# Fitting a minibinder to nicotine blue oxidoreductase

How do you get a small protein to settle on a surface where charged and oily side chains lie side by side? Burying nonpolar atoms is generally favorable, but taking water away from a charge has a cost. That was the problem posed by a patch of helices and loops on our target, nicotine blue oxidoreductase from Eubacteriales.

The target sequence, possibly a single domain of the protein: MRLGCVLMASGFGKRFGGNKLLAVVEGKTLLRRTMEAIPPSLFDRAAVVSQYEEVLSRASGKGYLSIFNPGAAEGISASLRLGLEAMGDMDGILFAVCDQPWLTKKSVVRLIRVFRDHPDRITALSYEKKRGNPVIFPAGLFPELNLLRGEDGGRTVISWNPNLLMTVEASSARELMDVDYSQ

The starting design, a minibinder of 67 residues: MIENYLSEYISREAKEMTLAALGKNIFFYTKEIKSGKLSGDKREKKIKELKELIEDYIALYKDLYLN

Folding the sequences together gives this model.
Amino acid sequence: MRLGCVLMASGFGKRFGGNKLLAVVEGKTLLRRTMEAIPPSLFDRAAVVSQYEEVLSRASGKGYLSIFNPGAAEGISASLRLGLEAMGDMDGILFAVCDQPWLTKKSVVRLIRVFRDHPDRITALSYEKKRGNPVIFPAGLFPELNLLRGEDGGRTVISWNPNLLMTVEASSARELMDVDYSQ
Amino acid sequence: MIENYLSEYISREAKEMTLAALGKNIFFYTKEIKSGKLSGDKREKKIKELKELIEDYIALYKDLYLN
Repeated sequence: MRLGCVLMASGFGKRFGGNKLLAVVEGKTLLRRTMEAIPPSLFDRAAVVSQYEEVLSRASGKGYLSIFNPGAAEGISASLRLGLEAMGDMDGILFAVCDQPWLTKKSVVRLIRVFRDHPDRITALSYEKKRGNPVIFPAGLFPELNLLRGEDGGRTVISWNPNLLMTVEASSARELMDVDYSQ
Repeated sequence: MIENYLSEYISREAKEMTLAALGKNIFFYTKEIKSGKLSGDKREKKIKELKELIEDYIALYKDLYLN
């Protein structure tokens, strides 16, 4: 089984005036915290998708393939298509957002293990029935993801396939918390 | 892009999977448009995207079954 990882780092940082992924939370950038929770060594291939050169450069220094996203203004779907292009030969892809500073490697490893046991299912991190990120999609769903447009993303495909969803319980709600800094 | 799925690198099985996915996307886009939850420019953009999906479906169908 071959597993890919795509860090979705194309967000515009809502109210941050740009690239919130370089914002520091308790001594580390959001990007660095994400990469520590999701090390490339857990995957057969790992990539970062971003329009920001600094994000691509820092992730490359940690072993991620860098994928420039010229279509970031379209929405989340553009990032997914680029990730799928790089990972189309994988049996599954873990998609992660980079604004969850408290995500743990332990939860990521658990997601991977559950997916390996159920490789035709969608495996998502959740807490007390609130589903979140990361999410692992099986190869059978890559065509559906690739056909999304605009602001449609992974949650769209999850909603179309509720019978395929499996959840992994996070240690706490904190792991699923995202950061939305104002400038 | 549907054109990547029409290329010589794509097996018949993969094309059939893509056709099924196109059908599913068409179904859900249609449902979203009919729900009344979209308005204005968002609704018109979704309709344009739906039309493109239908065109892609027809093209792939022809490639699989009519060529």

All structures here were generated by computer, and the effects on binding were predicted from them rather than measured. Each candidate carried one change to the best design so far, which I'll call the incumbent. The starting design filled that role at the outset, although it could not be placed on the target with confidence.

## Lys24Arg

The first candidate carried Lys24Arg, in the binder's second helix, and it ranked lower than the start. Arginine preserved the positive charge while offering more hydrogen-bond donors. Neither version had a reliable position on the target, however, so there were no contacts to explain the difference. Lysine stayed.

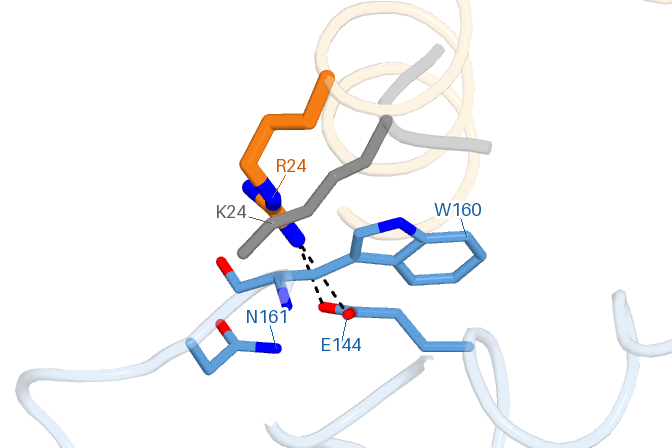
Lys24Arg near target Glu144, Trp160 and Asn161, with the old side chain in gray, the new one in orange and the target's residues in blue. The close-ups each come from a single predicted structure, whose polar contacts are dashed; some don't hold up in repeat predictions, and the text doesn't count them.

## Asn25Leu

One residue along, Asn25Leu was predicted to boost binding. Where the asparagine design had lacked a convincing placement, the leucine now rested against the target's Glu144, Leu147 and Trp160.

Think about what those neighbors offered: a branched hydrocarbon, a broad indole ring and the carbon stem of a glutamate. Leucine could plausibly cover them without the cost of burying a polar amide. This candidate became the incumbent.

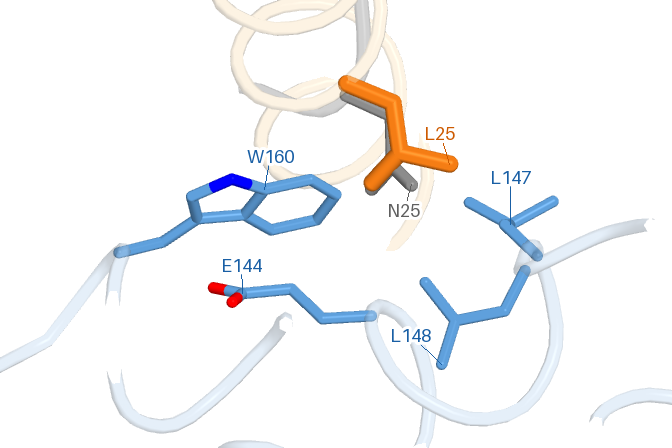
Asn25Leu with target Glu144, Leu147, Leu148 and Trp160.

## Leu25Pro

At the same position, Leu25Pro left predicted binding about where it was. Proline kept the contacts with target Leu147 and Trp160 but lost the one with Glu144.

You might have expected a penalty, since proline lacks a backbone amide hydrogen and often bends a helix. Its ring is nonpolar, though, and a reading that fitted asparagine, leucine and proline alike was that this spot favored hydrocarbon over a polar group. With nothing gained, the incumbent kept leucine.

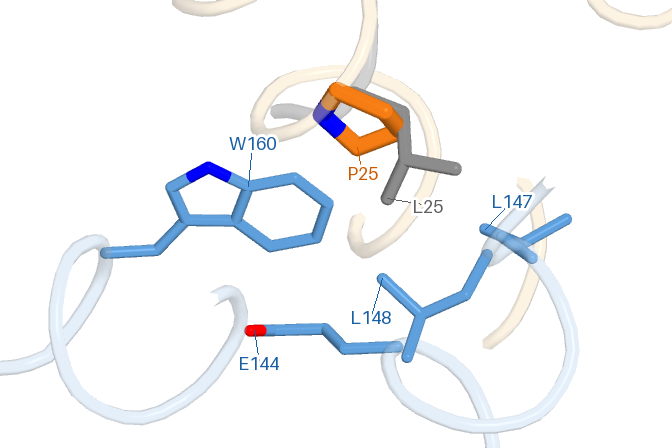
Leu25Pro beside target Glu144, Leu147, Leu148 and Trp160.

## Lys24Arg alongside Leu25

Lys24Arg then came up again, now with Leu25 present, and this time it was expected to enhance affinity. Lysine already lay against target Glu144, formed a salt bridge with it and hydrogen-bonded to Asn161. Arginine did all of that and added a hydrogen bond to the backbone of target Trp160.

Its guanidinium group can donate in several directions at once, which probably accounted for the gain. Notice that the same change had ranked lower earlier: its value apparently depended on a helix that was already seated. Arg24 was carried forward.

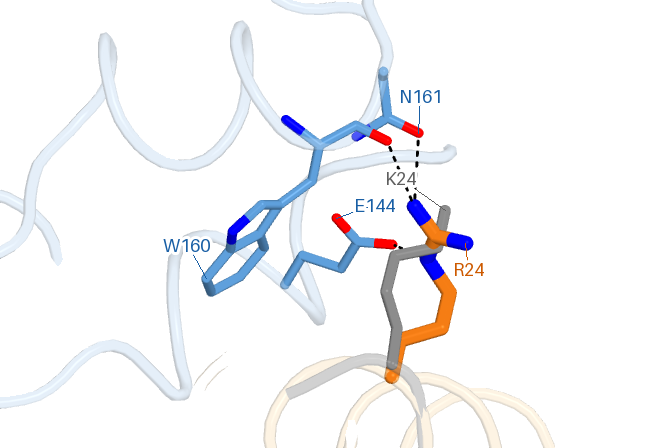
Lys24Arg in the Leu25 design, with target Glu144, Trp160 and Asn161.

## Ala21Leu

The candidate with Ala21Leu, also in the second helix, was predicted to bind far worse. Alanine had nestled against target Pro143 and Glu144, whereas the leucine version could no longer be positioned reliably. The likely reason was space: where two helices approach closely, a methyl group may fit while a branched side chain pushes them apart. Alanine was retained.

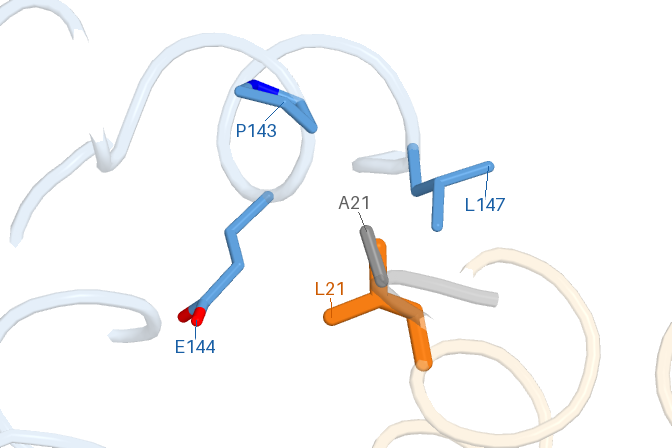
Ala21Leu next to target Pro143, Glu144 and Leu147.

## Glu49Tyr

Over in the binder's third helix, Glu49Tyr ranked far higher than the incumbent. Glutamate had touched target Arg149, but it also sat close to the like charge of target Asp152. Tyrosine maintained the Arg149 contact and made a hydrogen bond to the backbone of target Leu147.

There were losses elsewhere. Binder Tyr29 gave up its packing against Arg149 and its hydrogen bond to that residue's backbone, and binder Asp56 lost its salt bridge to the same arginine. Relief of repulsion and the new hydrogen bond presumably outweighed all this, though their shares could not be separated. Tyr49 joined Leu25 and Arg24 in the incumbent.

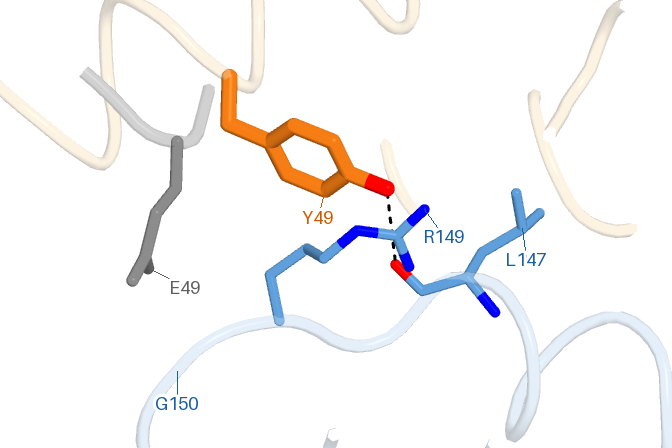
Glu49Tyr with target Leu147, Arg149 and Gly150.

## Ala21His

Back in the second helix, Ala21His was expected to reduce affinity sharply. In place of alanine's fit against target Pro143 and Glu144, there was again no trustworthy arrangement of the complex. Histidine and leucine differ greatly in chemistry, but both are much larger than alanine, which strengthened the case that bulk was the trouble. The change was dropped.

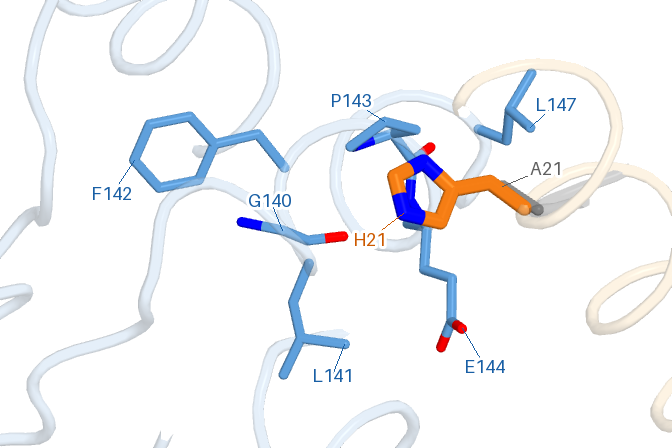
Ala21His, with the variant overlaid on the earlier design's pose, near target Gly140, Leu141, Phe142, Pro143, Glu144 and Leu147.

## Phe28Tyr

Further along that helix, Phe28Tyr ranked about level with the incumbent. Both rings leaned on target Trp160, and tyrosine added a hydrogen bond to its backbone. A hydroxyl must trade away bonds to water to make such a contact, so the exchange may have been roughly even. Phenylalanine remained.

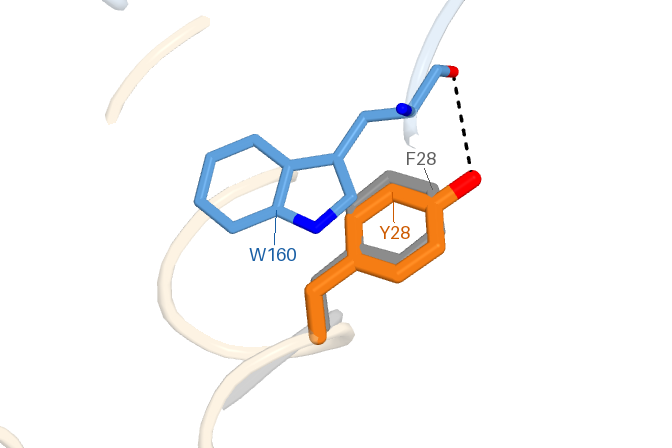
Phe28Tyr beside target Trp160.

## Tyr49Gly

Tyr49Gly removed a side chain from the third helix and was predicted to diminish binding greatly. The hydrogen bond to the target's Leu147 backbone disappeared, and glycine only grazed Arg149. Binder Met17 also lost its packing against target Pro143, as did binder Tyr29 against target Asp152.

Tyr29 recovered its earlier contacts with Arg149, and binder Glu52 gained a salt bridge to that arginine, but these evidently did not compensate. Since glycine is uncharged too, the result suggested that tyrosine supplied more than the absence of a negative charge. Glycine's tendency to loosen helices may also have contributed. The incumbent held on to Tyr49.

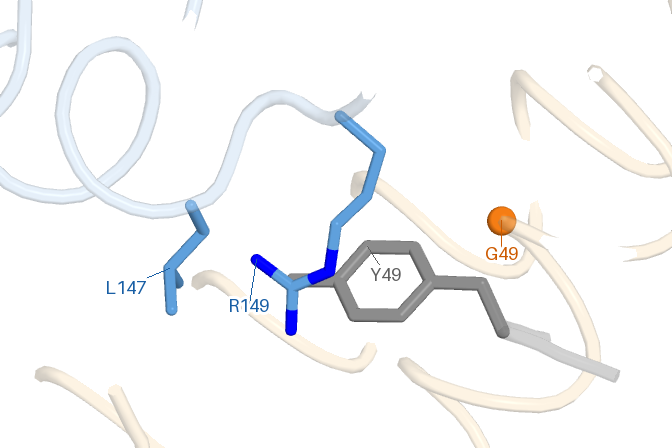
Tyr49Gly with target Leu147 and Arg149.

## Lys42Arg

Predicted affinity was essentially unchanged by Lys42Arg, also in the third helix. Lysine had no persistent partner on the target, while arginine formed a salt bridge with target Glu151. Ion pairs exposed to water often yield little net benefit, and that may have been the case here. The change was not kept.

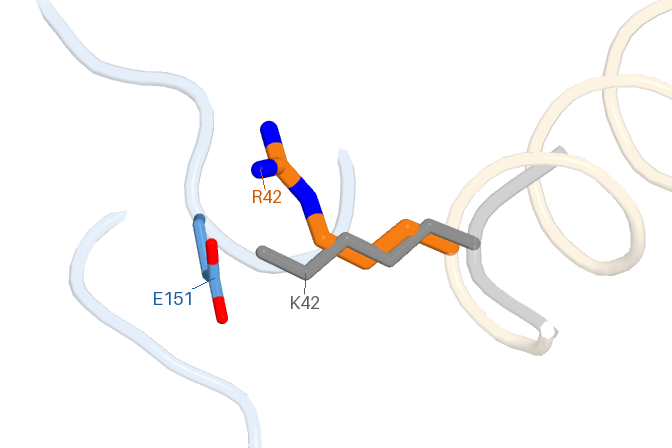
Lys42Arg and target Glu151.

## Met1Tyr

At the binder's amino terminus, Met1Tyr made no appreciable difference to the ranking. From its loop, methionine had brushed target Arg81, Asn146 and Arg149, and tyrosine brushed only Arg149. Neither seemed engaged enough to matter, and methionine stayed.

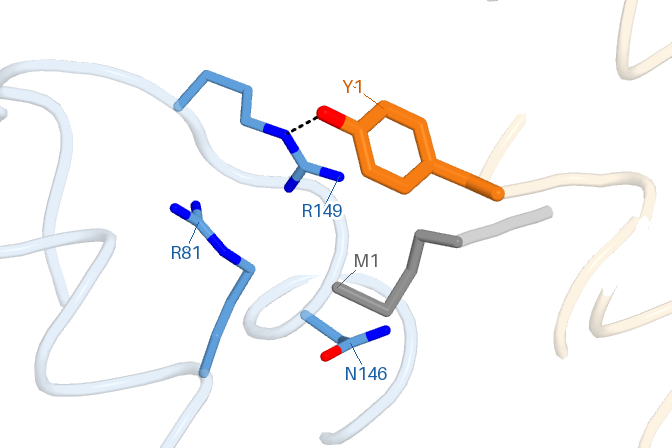
Met1Tyr near target Arg81, Asn146 and Arg149.

## Tyr5Asn

With Tyr5Asn, in the first helix, the candidate was predicted to bind about as well as the incumbent. Tyrosine had made only glancing contact with target Asn146, and asparagine made no lasting contact at all. Elsewhere, binder Tyr29 stopped packing against target Asp152, apparently at little cost. The incumbent was unchanged.

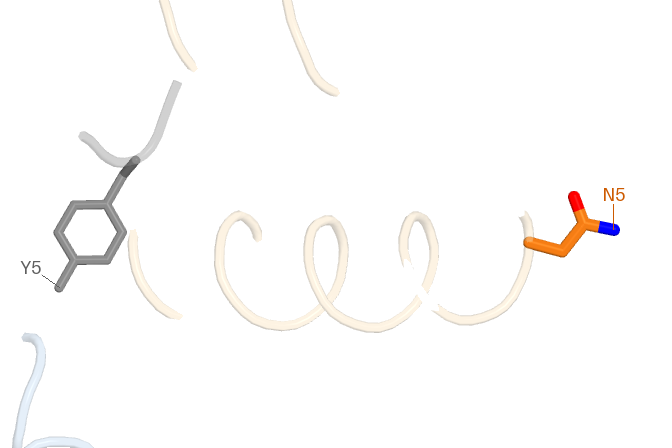
Tyr5Asn, with the old binder overlaid on the new pose and no target residue close enough to draw.

## Tyr29Lys

Tyr29Lys, in the second helix, ranked far lower. Tyrosine had hydrogen-bonded to target Asp152 while lying against both Asp152 and Trp160. With lysine, the binder had no dependable placement.

A positive charge near an aspartate might sound attractive. But tyrosine offered a rigid ring for the tryptophan and a hydroxyl for the aspartate, and a flexible lysine probably could not serve both. Tyr29 was retained.

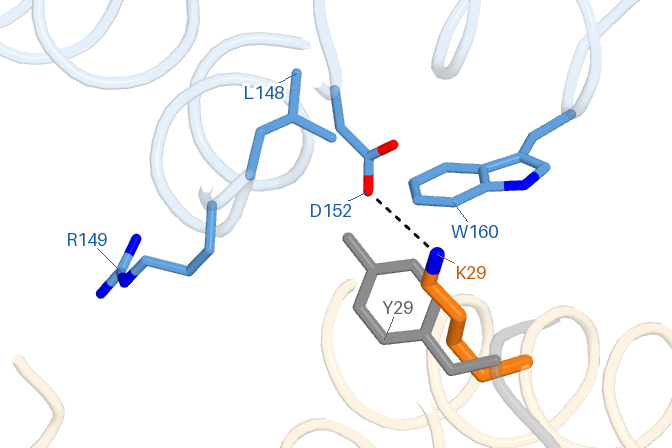
Tyr29Lys among target Leu148, Arg149, Asp152 and Trp160.

## Tyr5Thr

Tyr5Thr was expected neither to enhance nor to reduce affinity noticeably. Like asparagine at this first-helix position, threonine gave up the faint touch on target Asn146, and binder Tyr29 again lost its packing against target Asp152. Two smaller replacements with the same outcome suggested that the ring at position 5 contributed little to the interface. Threonine was not adopted.

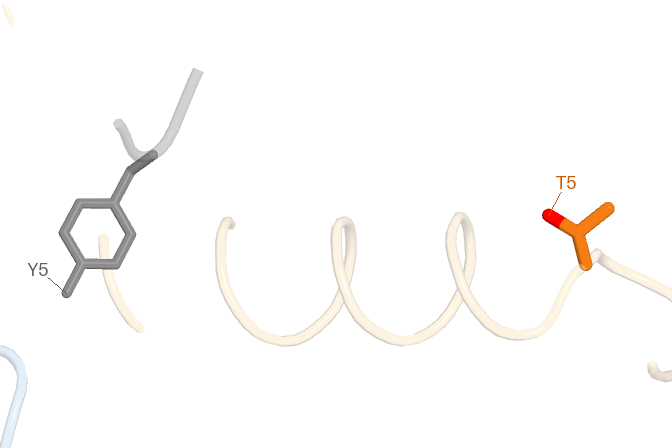
Tyr5Thr, with the old binder superimposed on the new pose and no target residue near enough to show.

## Met1Glu

Met1Glu put a negative side chain on the binder's terminal loop, and the ranking held about steady. Methionine's marginal contacts with target Arg81, Asn146 and Arg149 vanished, and glutamate found no stable partner in either arginine. The terminus appeared too peripheral for the charge to count, and the incumbent stood.

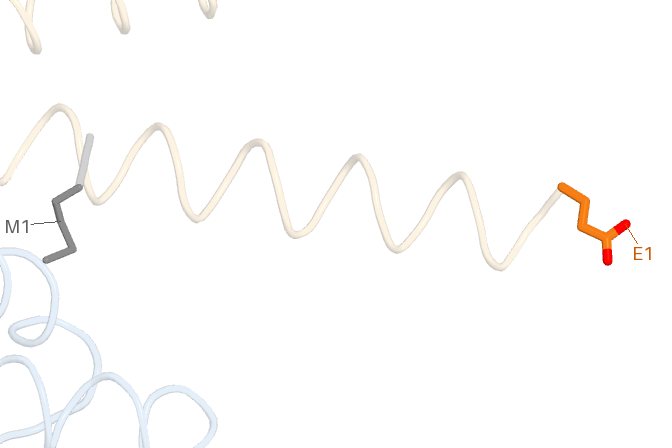
Met1Glu, with the old binder laid over the new pose and no target residue within drawing range.

## Lys24Arg, Asn25Leu and Glu49Tyr together

The best design overall carried Lys24Arg, Asn25Leu and Glu49Tyr. It ranked far higher than the start, and its interface was predicted with confidence.

Its sequence: MIENYLSEYISREAKEMTLAALGRLIFFYTKEIKSGKLSGDKREKKIKYLKELIEDYIALYKDLYLN

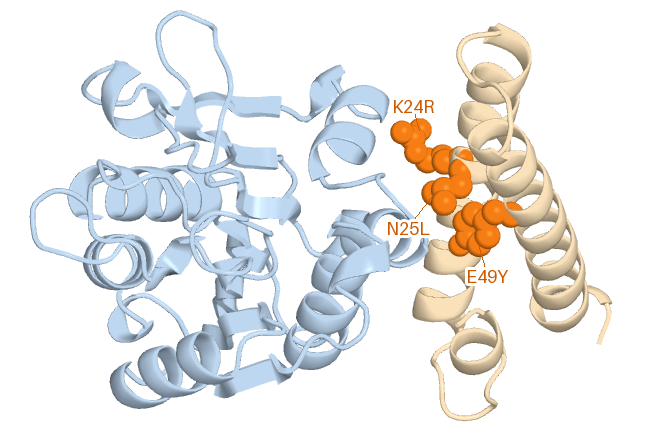
The whole final complex, with the target in pale blue, the binder in pale orange and the side chains that differ from the start as orange spheres.

So what did this target want? The predictions favored a largely nonpolar face on the binder's second helix. Leu25 covered target Glu144, Leu147 and Trp160, with proline ranking similarly there, while position 21 called for something as small as alanine against Pro143 and Glu144. At position 28, either phenylalanine or tyrosine served against Trp160. Binder Met17 met target Gly140 and Pro143, and binder Leu22 met Leu147, although neither was varied.

Around that face, the predictions favored well-placed hydrogen-bond donors: Arg24 for target Glu144, Asn161 and the Trp160 backbone once Leu25 was present, Tyr29 for target Asp152, and Tyr49 for the target's Leu147 backbone, with packing against Arg149. Binder Lys46, also never varied, formed a salt bridge with Asp152.

Changes at positions 1, 5 and 42 made little computed difference, even when one added a salt bridge. What the predictions argued against was bulk at 21, a polar amide at 25, lysine in place of the ring at 29, and glutamate or glycine at 49.